How does a small protein hold on to a surface that is both greasy and positively charged? The site here, on a TFIIS central domain-containing protein from Plectus sambesii, is mostly helical, with hydrophobic side chains lying among lysines and arginines. A binder has to cover the former while accommodating the latter. All structures and binding effects described here are computed, and none has been measured.

The target sequence: EVGLPRTDSIASNMSDVSQDGSSSRKASPPTPTVRQTAIPPRPLEGDEVRVKCAKMLVDALKCGDMPDGTLDPEDLAARIEEKLFDSHRGTTDKYKASLRSRVFNLRDKKNPALRENVLTGVVAPERFAVMTT

The starting design, an 84-residue minibinder: SLSTAEKVAKYRAMKKQLPDSLLTIQLTILMKVRQAIEAGGDVDDDEDIEEAEGEDAALLRMLKAFAKSMTAAELDKVANAMID

Predicted complex (target, then binder):
Amino acid sequence: EVGLPRTDSIASNMSDVSQDGSSSRKASPPTPTVRQTAIPPRPLEGDEVRVKCAKMLVDALKCGDMPDGTLDPEDLAARIEEKLFDSHRGTTDKYKASLRSRVFNLRDKKNPALRENVLTGVVAPERFAVMTT
Amino acid sequence: SLSTAEKVAKYRAMKKQLPDSLLTIQLTILMKVRQAIEAGGDVDDDEDIEEAEGEDAALLRMLKAFAKSMTAAELDKVANAMID
């Protein structure tokens, strides 16, 4: 009798766990997607710079062997670039210098482990973005 | 004889002949040249240029040679302008 399976008691309690969903109903601020801007699409100068920078990071990530377990280089590059943009509050000269340093470090054949560690997630792209040079 | 602004403009004009896919290689070359200038040395290898072919490789060699005539400060301005 003391040895009755506890799993039956635990299973009957699992119906309470499903209530986690009700709190997300209360936190329903509309997330309005950006509506039409009034301007026809033309690239803003910052957007073009950011696109080039993300592409350079992709190229640098792909400049050598791709180890097993490689994450998506385009996603990694986007996360690196976003962190650089946020850290420097725009496409400033410091943003550009930091970008060049990251691209250079990813392409450094004397330290291929850094690139491989970023590719596999051992070093988070957000952490890589703020490493000192 | 060229001013800093003239060097930057000339580099940008030559760089426009390269596809954007080579921008990463070009930046790497500029940073190697910059490191060599700070160390009082020279960049002798063409390792990064060998990643390109044909006319692109030739143009990268010309850009590298031109970059070797610059100061570190001028190279920083060129590198920023390449990203613009």
């Amino acid at each position: 009798e003391v040895g009755l399976p506890r799993t039956d008691s635990i299973a009957s309690n699992m119906s309470d766990v499903s209530q986690d969903g009700s709190s997300s109903r209360k936190a329903s601020p509309p997330t309005p997607t950006v509506r039409q801007t009034a301007i026809p699409p033309r690239p803003l100068e910052g957007d073009e710079v950011r696109v080039k920078c993300a592409k350079m990071l992709v190229d640098a990530l792909k400049c050598g062997d791709m180890p097993d377990g490689t994450l998506d280089p385009e996603d990694l590059a986007a996360r690196i670039e976003e962190k650089l943009f946020d850290s420097h509050r725009g496409t400033t000269d410091k943003y550009k210098a930091s970008l060049r340093s990251r691209v250079f470090n990813l392409r450094d054949k004397k330290n291929p482990a850094l690139r491989e560690n970023v590719l596999t997630g051992v070093v988070a792209p957000e952490r890589f973005a703020v490493m000192t040079t | 004889s060229l001013s800093t602004a003239e060097k930057v403009a000339k580099y940008r004009a030559m760089k426009k002949q390269l596809p954007d896919s080579l921008l990463t290689i070009q930046l790497t070359i500029l940073m190697k040249v910059r490191q060599a200038i700070e160390a009082g040395g020279d960049v002798d290898d063409d390792e990064d240029i060998e990643e390109a072919e044909g006319e692109d490789a030739a143009l990268l060699r010309m850009l590298k040679a031109f970059a070797k005539s610059m100061t570190a400060a001028e190279l920083d301005k060129v590198a920023n302008a390449m990203i613009d």

The binder's helix 2 lies across the target's Met56, Arg100 and Phe104. Acidic residues on helix 3 face the target's Arg107 and Lys109, while helix 5 and the tail meet its Lys52, Lys96 and Arg100. Each mutant is made from, and compared with, the baseline, meaning the best design so far. Edits always refer to the binder.

What does Asn80→Gln do in helix 5? Result: predicted affinity is far lower. Asn80 rests against the target's Lys96 and hydrogen-bonds to its Arg100. Glutamine offers the same amide one carbon farther out, which may be too long a reach, but the mutant cannot be placed reliably enough to tell.

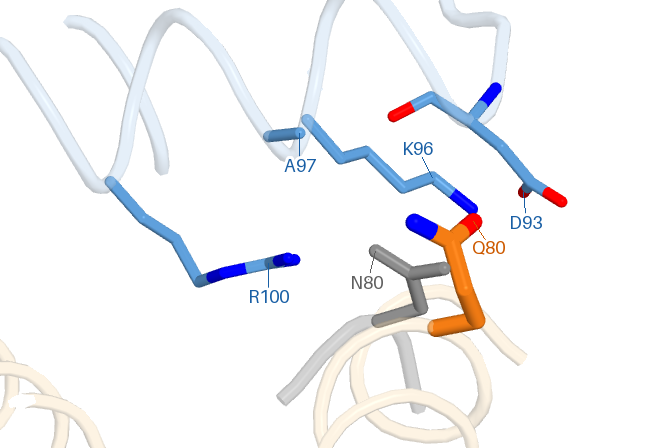
Asn80→Gln laid onto the baseline pose near the target's Lys96 and Arg100, with the old side chain gray, the new one orange and target residues blue. Dashes in these pictures mark polar contacts in a single prediction; only those that persist from model to model count as bonds in the text.

What about Ser21→Tyr, in the loop before helix 2? Result: the mutant is inferior by the score. Serine only grazes the target's Asp59, and tyrosine finds no lasting partner. The binder's Thr24 shifts its packing from the target's Asp59 to Arg107, and Leu27 leaves the target's Arg100, so the ring may disturb how helix 2 sits.

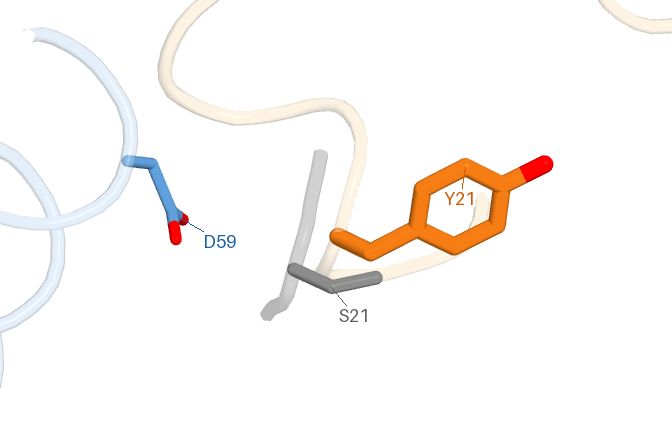
Ser21→Tyr beside the target's Asp59.

How does Thr24→Ser fare in helix 2? Result: the score is essentially unchanged. Threonine packs against the target's Asp59 and hydrogen-bonds to it, whereas the smaller serine lies against the target's Met56. The binder's Glu51 also gains a salt bridge to the target's Lys109. The changes may offset each other, and Thr24 stays.

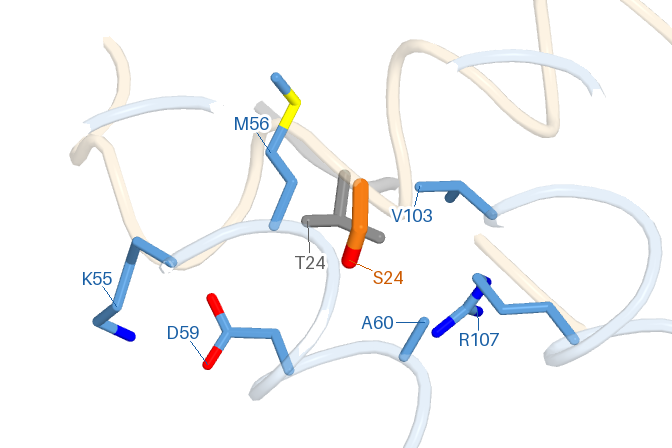
Thr24→Ser among target residues including Met56, Asp59 and Arg107.

What happens with Asp84→Tyr, at the tip of the tail? Result: it comes out far behind in the prediction. Asp84 forms a salt bridge with the target's Lys96 and a backbone hydrogen bond with its Lys52. The neutral tyrosine merely brushes those lysines and the target's Val49, a poor exchange for a charge pair.

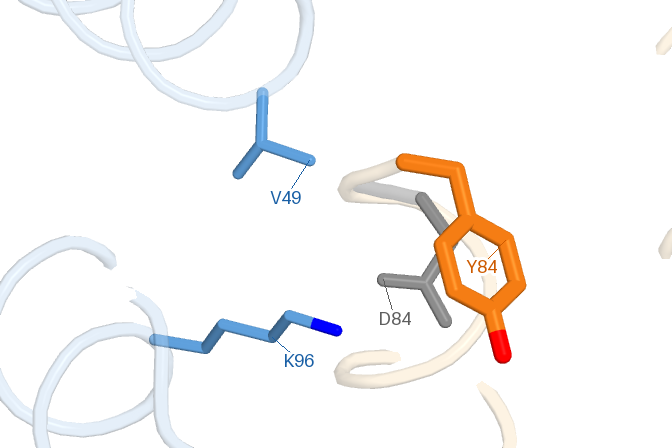
Asp84→Tyr near the target's Val49 and Lys96.

How does Asn80→His compare? Result: it is far inferior by the score. Histidine can form hydrogen bonds, but its ring is bulkier than the amide that meets the target's Lys96 and Arg100. As with glutamine, no trustworthy pose emerges, so a shortage of room is only a guess.

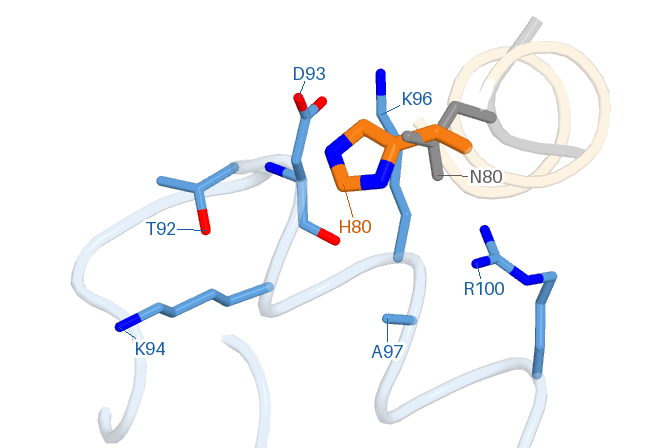
Asn80→His laid onto the baseline pose near the target's Asp93, Lys96 and Arg100.

What does Ala79→Met bring to helix 5? Result: predicted affinity is much higher, and Met79 enters the baseline. Both side chains pack against the target's Arg100, but methionine can probably cover more of the arginine's hydrocarbon stem. The binder's Leu27 also reaches the target's Val103, while Ile83 gives up the target's Met56.

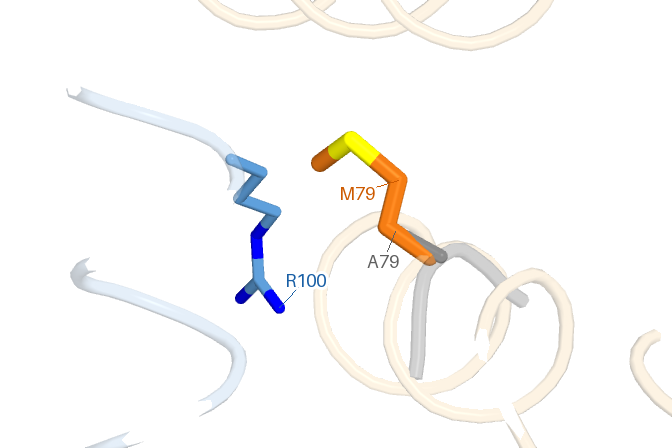
Ala79→Met beside the target's Arg100.

On this baseline, what does Asp84→His do? Result: the mutant comes out behind in the prediction. The backbone hydrogen bond to the target's Lys52 survives, but the salt bridge to its Lys96 goes. The binder's Ile83 gains a backbone hydrogen bond to that Lys96 and packing on the target's Met56, apparently too little to replace the charge.

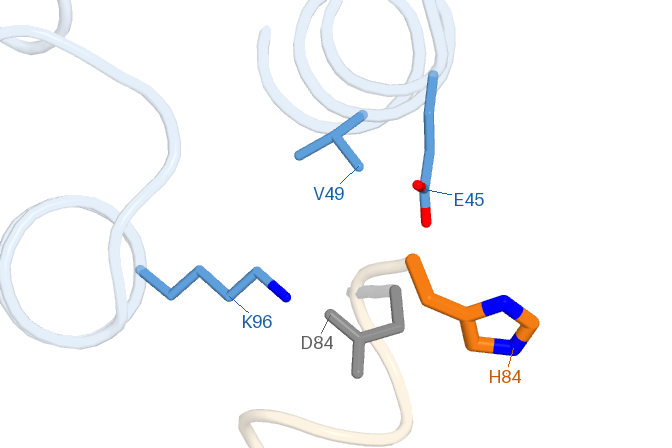
Asp84→His near the target's Glu45, Val49 and Lys96.

What comes of Leu23→Phe + Asn80→Asp? Result: predicted affinity is much lower. In helix 2, Leu23 touches the target's Lys52 and Met56, but phenylalanine keeps only the lysine. Asn80, which in this baseline also hydrogen-bonds to the target's Asp93, becomes an acid that pairs with the target's Arg100 yet sits near Asp93's like charge. Either lost packing or repulsion could be responsible.

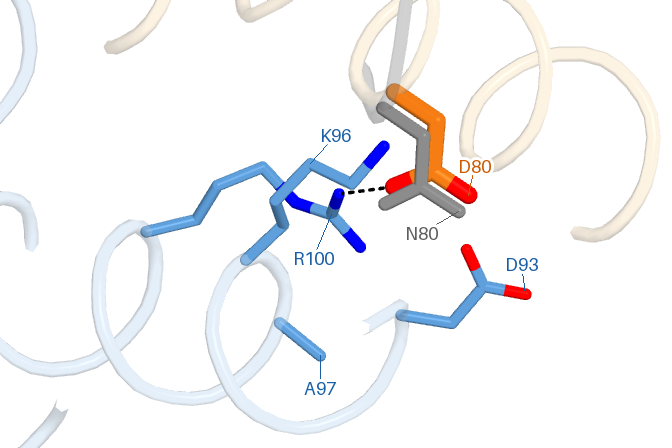
Asn80→Asp near the target's Asp93, Lys96 and Arg100.

How does Asp84→Tyr behave with Met79 in place? Result: it is far inferior by the score. Tyrosine keeps the backbone hydrogen bond to the target's Lys52 this time, but the salt bridge to its Lys96 disappears, and the binder's Leu27 loses the target's Val103. The backbone bond alone seems insufficient.

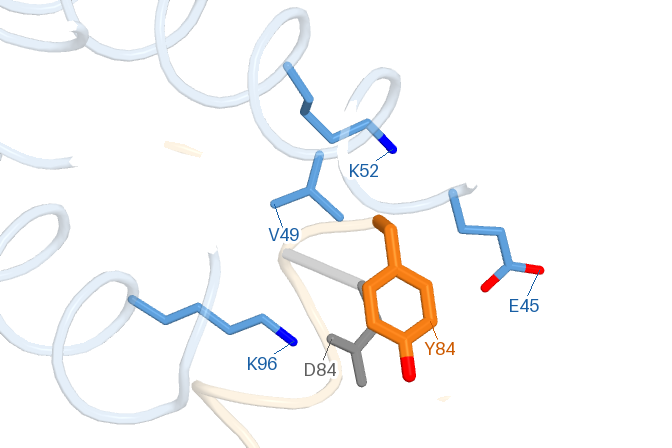
Asp84→Tyr near the target's Val49, Lys52 and Lys96.

What about Thr24→Met + Ile83→Tyr? Result: the pair comes out far behind in the prediction. In the baseline, Thr24 leans on the target's Arg107, and Ile83, in the tail, nestles against its Cys53 and Lys96. Both replacements are larger and could crowd the interface, but without a dependable pose neither can be singled out.

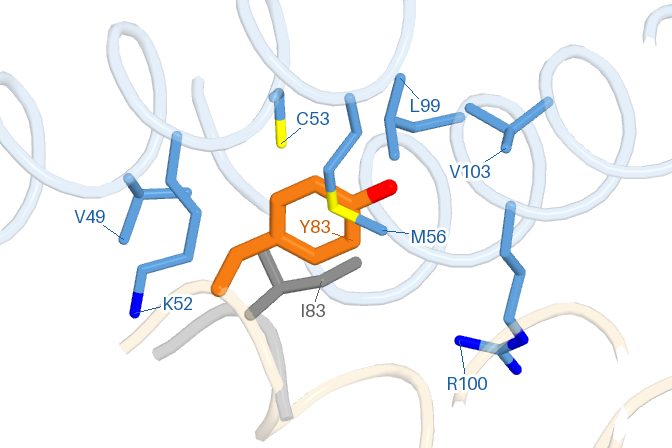
Ile83→Tyr laid onto the baseline pose near the target's Lys52, Cys53 and Met56.

What is the effect of Asp20→Glu + Met82→Leu? Result: the mutant is superior by the score, and both edits carry forward. Neither acid at loop position 20 holds a steady contact. In helix 5, Met82 only skims the target's Lys52 and Met56, whereas leucine packs against Met56 as the binder's Leu23 lets go of it. A snugger hydrophobic fit is plausible, though neither edit is tested alone.

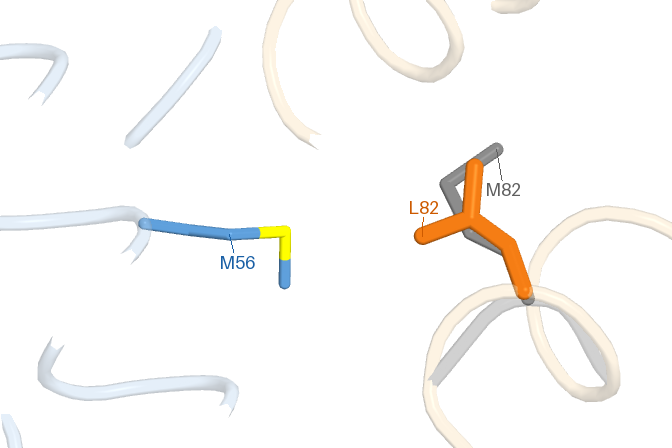
Met82→Leu beside the target's Met56.

What does Glu47→Trp do in helix 3? Result: predicted affinity is about level, and Glu47 stays. Glutamate packs against the target's Lys109 and forms a salt bridge with it. Tryptophan lies against both that lysine and the target's Arg107. Aromatic rings suit cationic side chains, so the new packing may balance the lost charge pair.

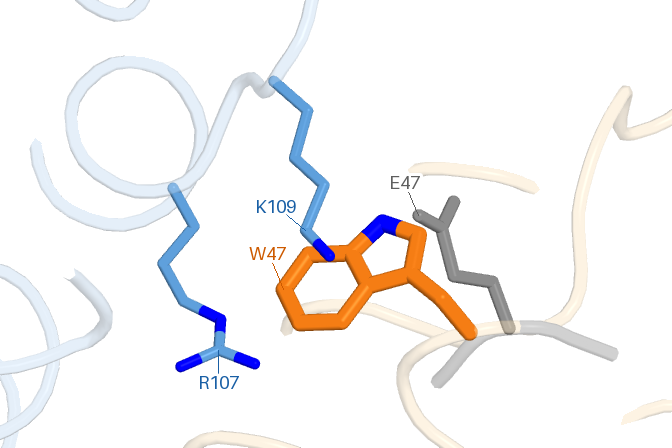
Glu47→Trp near the target's Arg107 and Lys109.

And Asp84→Tyr, now alongside Glu20 and Leu82? Result: predicted affinity is far lower. The ring settles on the target's Pro43, abandoning its Lys52 and Lys96, and the binder's Thr24 loses the target's Asp59. A new salt bridge from the binder's Glu20 to the target's Lys52 does not appear to compensate.

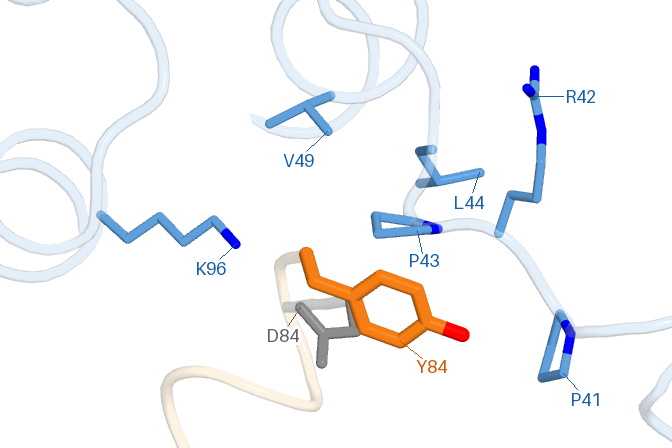
Asp84→Tyr near the target's Pro43, Val49 and Lys96, with the old binder laid onto the new pose.

How does Ile25→Gly play out in helix 2? Result: it is inferior by the score. Either residue makes only glancing contact with the target's Arg107. However, the binder's Thr24 loses the target's Asp59, and Glu51 loses its salt bridge to the target's Arg107. Glycine tends to loosen helices, which could explain these indirect effects.

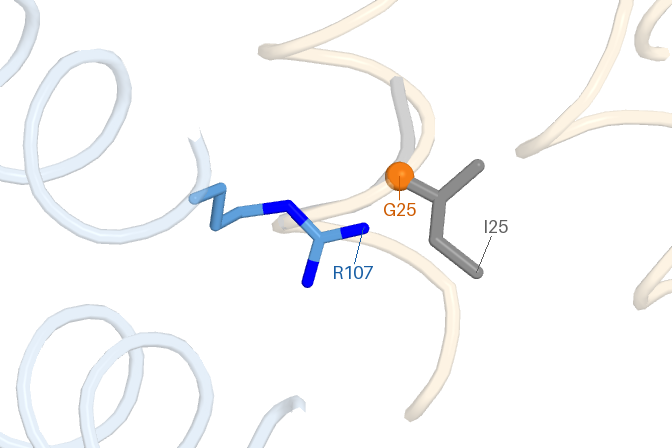
Ile25→Gly beside the target's Arg107.

What happens with Leu27→Tyr + Asp76→Leu? Result: the mutant falls far behind in the prediction. In helix 2, Leu27 packs on the target's Arg100 and Val103, and tyrosine trades Val103 for the target's Met56. In helix 5, Asp76 forms a salt bridge with that Arg100, which leucine scarcely reaches. Either edit could contribute.

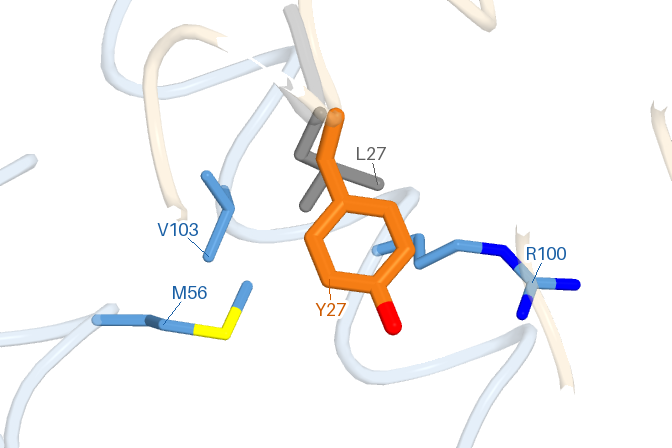
Leu27→Tyr near the target's Met56, Arg100 and Val103.

What does Asp76→Gln do by itself? Result: predicted affinity is much lower. Glutamine is polar but uncharged, and the salt bridge to the target's Arg100 fades to a faint touch. The binder's Asn80, Leu82 and Asp84 also lose contacts, with the target's Lys96, Met56 and Lys52 respectively. The charge pair may steady this whole end of the binder.

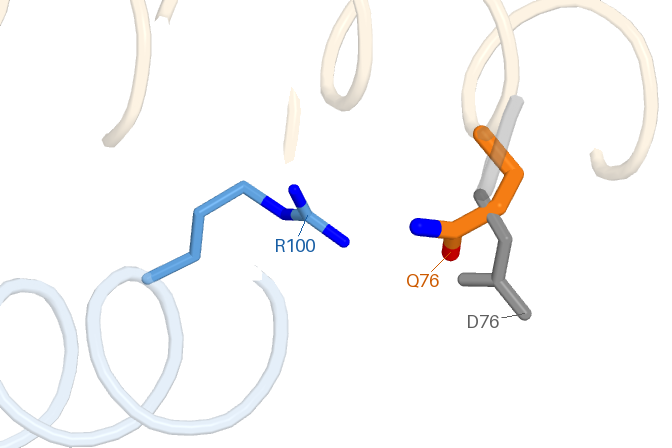
Asp76→Gln beside the target's Arg100.

How about Thr24→Ser + Glu51→Asp? Result: the pair is far inferior by the score. Serine again swaps the target's Asp59 for its Met56, and also leaves its Arg107. In helix 3, the shorter Asp51 still pairs with that arginine, but the binder's Asp48 no longer does. Serine alone was neutral on an earlier baseline, so suspicion falls on Asp51 or the combination.

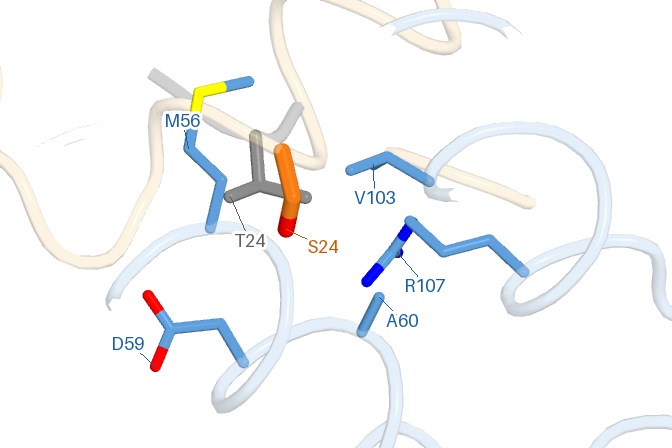
Thr24→Ser near the target's Met56, Asp59 and Arg107.

What do Met79→Arg + Leu82→Phe do to helix 5? Result: they come out far behind in the prediction. Met79 and Leu82 cover the target's Arg100 and Met56 respectively. Arginine would bring positive charge next to positive charge, and phenylalanine would need more room, but the pose is too uncertain to confirm either problem.

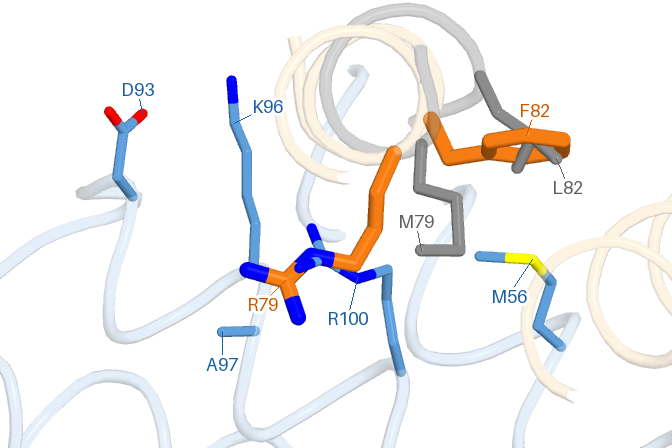
Met79→Arg + Leu82→Phe laid onto the baseline pose near the target's Met56, Lys96 and Arg100.

What comes of Met79→Val + Asn80→Asp? Result: predicted affinity is higher, and both edits join the baseline. Valine keeps the packing on the target's Arg100. Asp80 gives up asparagine's contacts with the target's Asp93 and Lys96 and forms a salt bridge to Arg100, while the binder's Asp76 loses its own. The binder's Thr24 moves its hydrogen bond from the target's Asp59 to the backbone of its Met56. Asp80 fared badly alongside Phe23 and Met79, so its value may depend on the surrounding residues, and neither edit can take the credit alone.

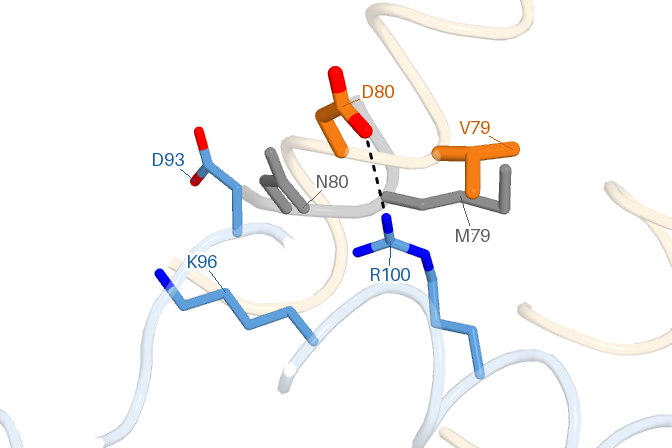
Met79→Val + Asn80→Asp near the target's Asp93, Lys96 and Arg100.

That mutant is the best design overall. It carries Asp20→Glu + Ala79→Val + Asn80→Asp + Met82→Leu, is far superior to the start by the score, and has a confidently modelled interface.

Its sequence: SLSTAEKVAKYRAMKKQLPESLLTIQLTILMKVRQAIEAGGDVDDDEDIEEAEGEDAALLRMLKAFAKSMTAAELDKVVDALID

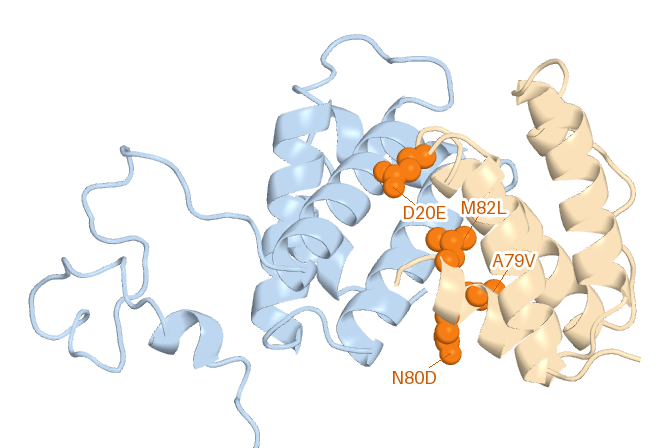
The final complex, with the target pale blue, the binder pale orange and the side chains that differ from the start as orange spheres.

So what does this target want? The predictions favor hydrophobic cover with well-placed negative charge. On helix 2, the binder's Leu23, Thr24 and Leu27 cover the region around the target's Met56 and Val103, while Thr28, Met31, Lys32 and Gln35, none of them varied here, pack on its Phe104. Aliphatic side chains at binder positions 82 and 83 add to the cover of the target's Met56.

The target's Arg100 appears to want both a nonpolar neighbor, methionine or valine at binder position 79, and an acidic partner, aspartate at 76 or 80. Its Arg107 pairs with the binder's Asp48 and Glu51, while binder position 47 accepts glutamate or tryptophan. The predictions also favor keeping Asp84: every replacement loses the salt bridge to the target's Lys96 and scores lower, although that bridge is not among the final model's steady contacts.

They argue against removing the charge at binder positions 76 or 84, putting glutamine or histidine at 80, and placing tyrosine at 21 or glycine at 25. Aromatic rings at 23, 27, 82 and 83, and arginine at 79, also accompany large predicted losses, though each appears only with a second edit.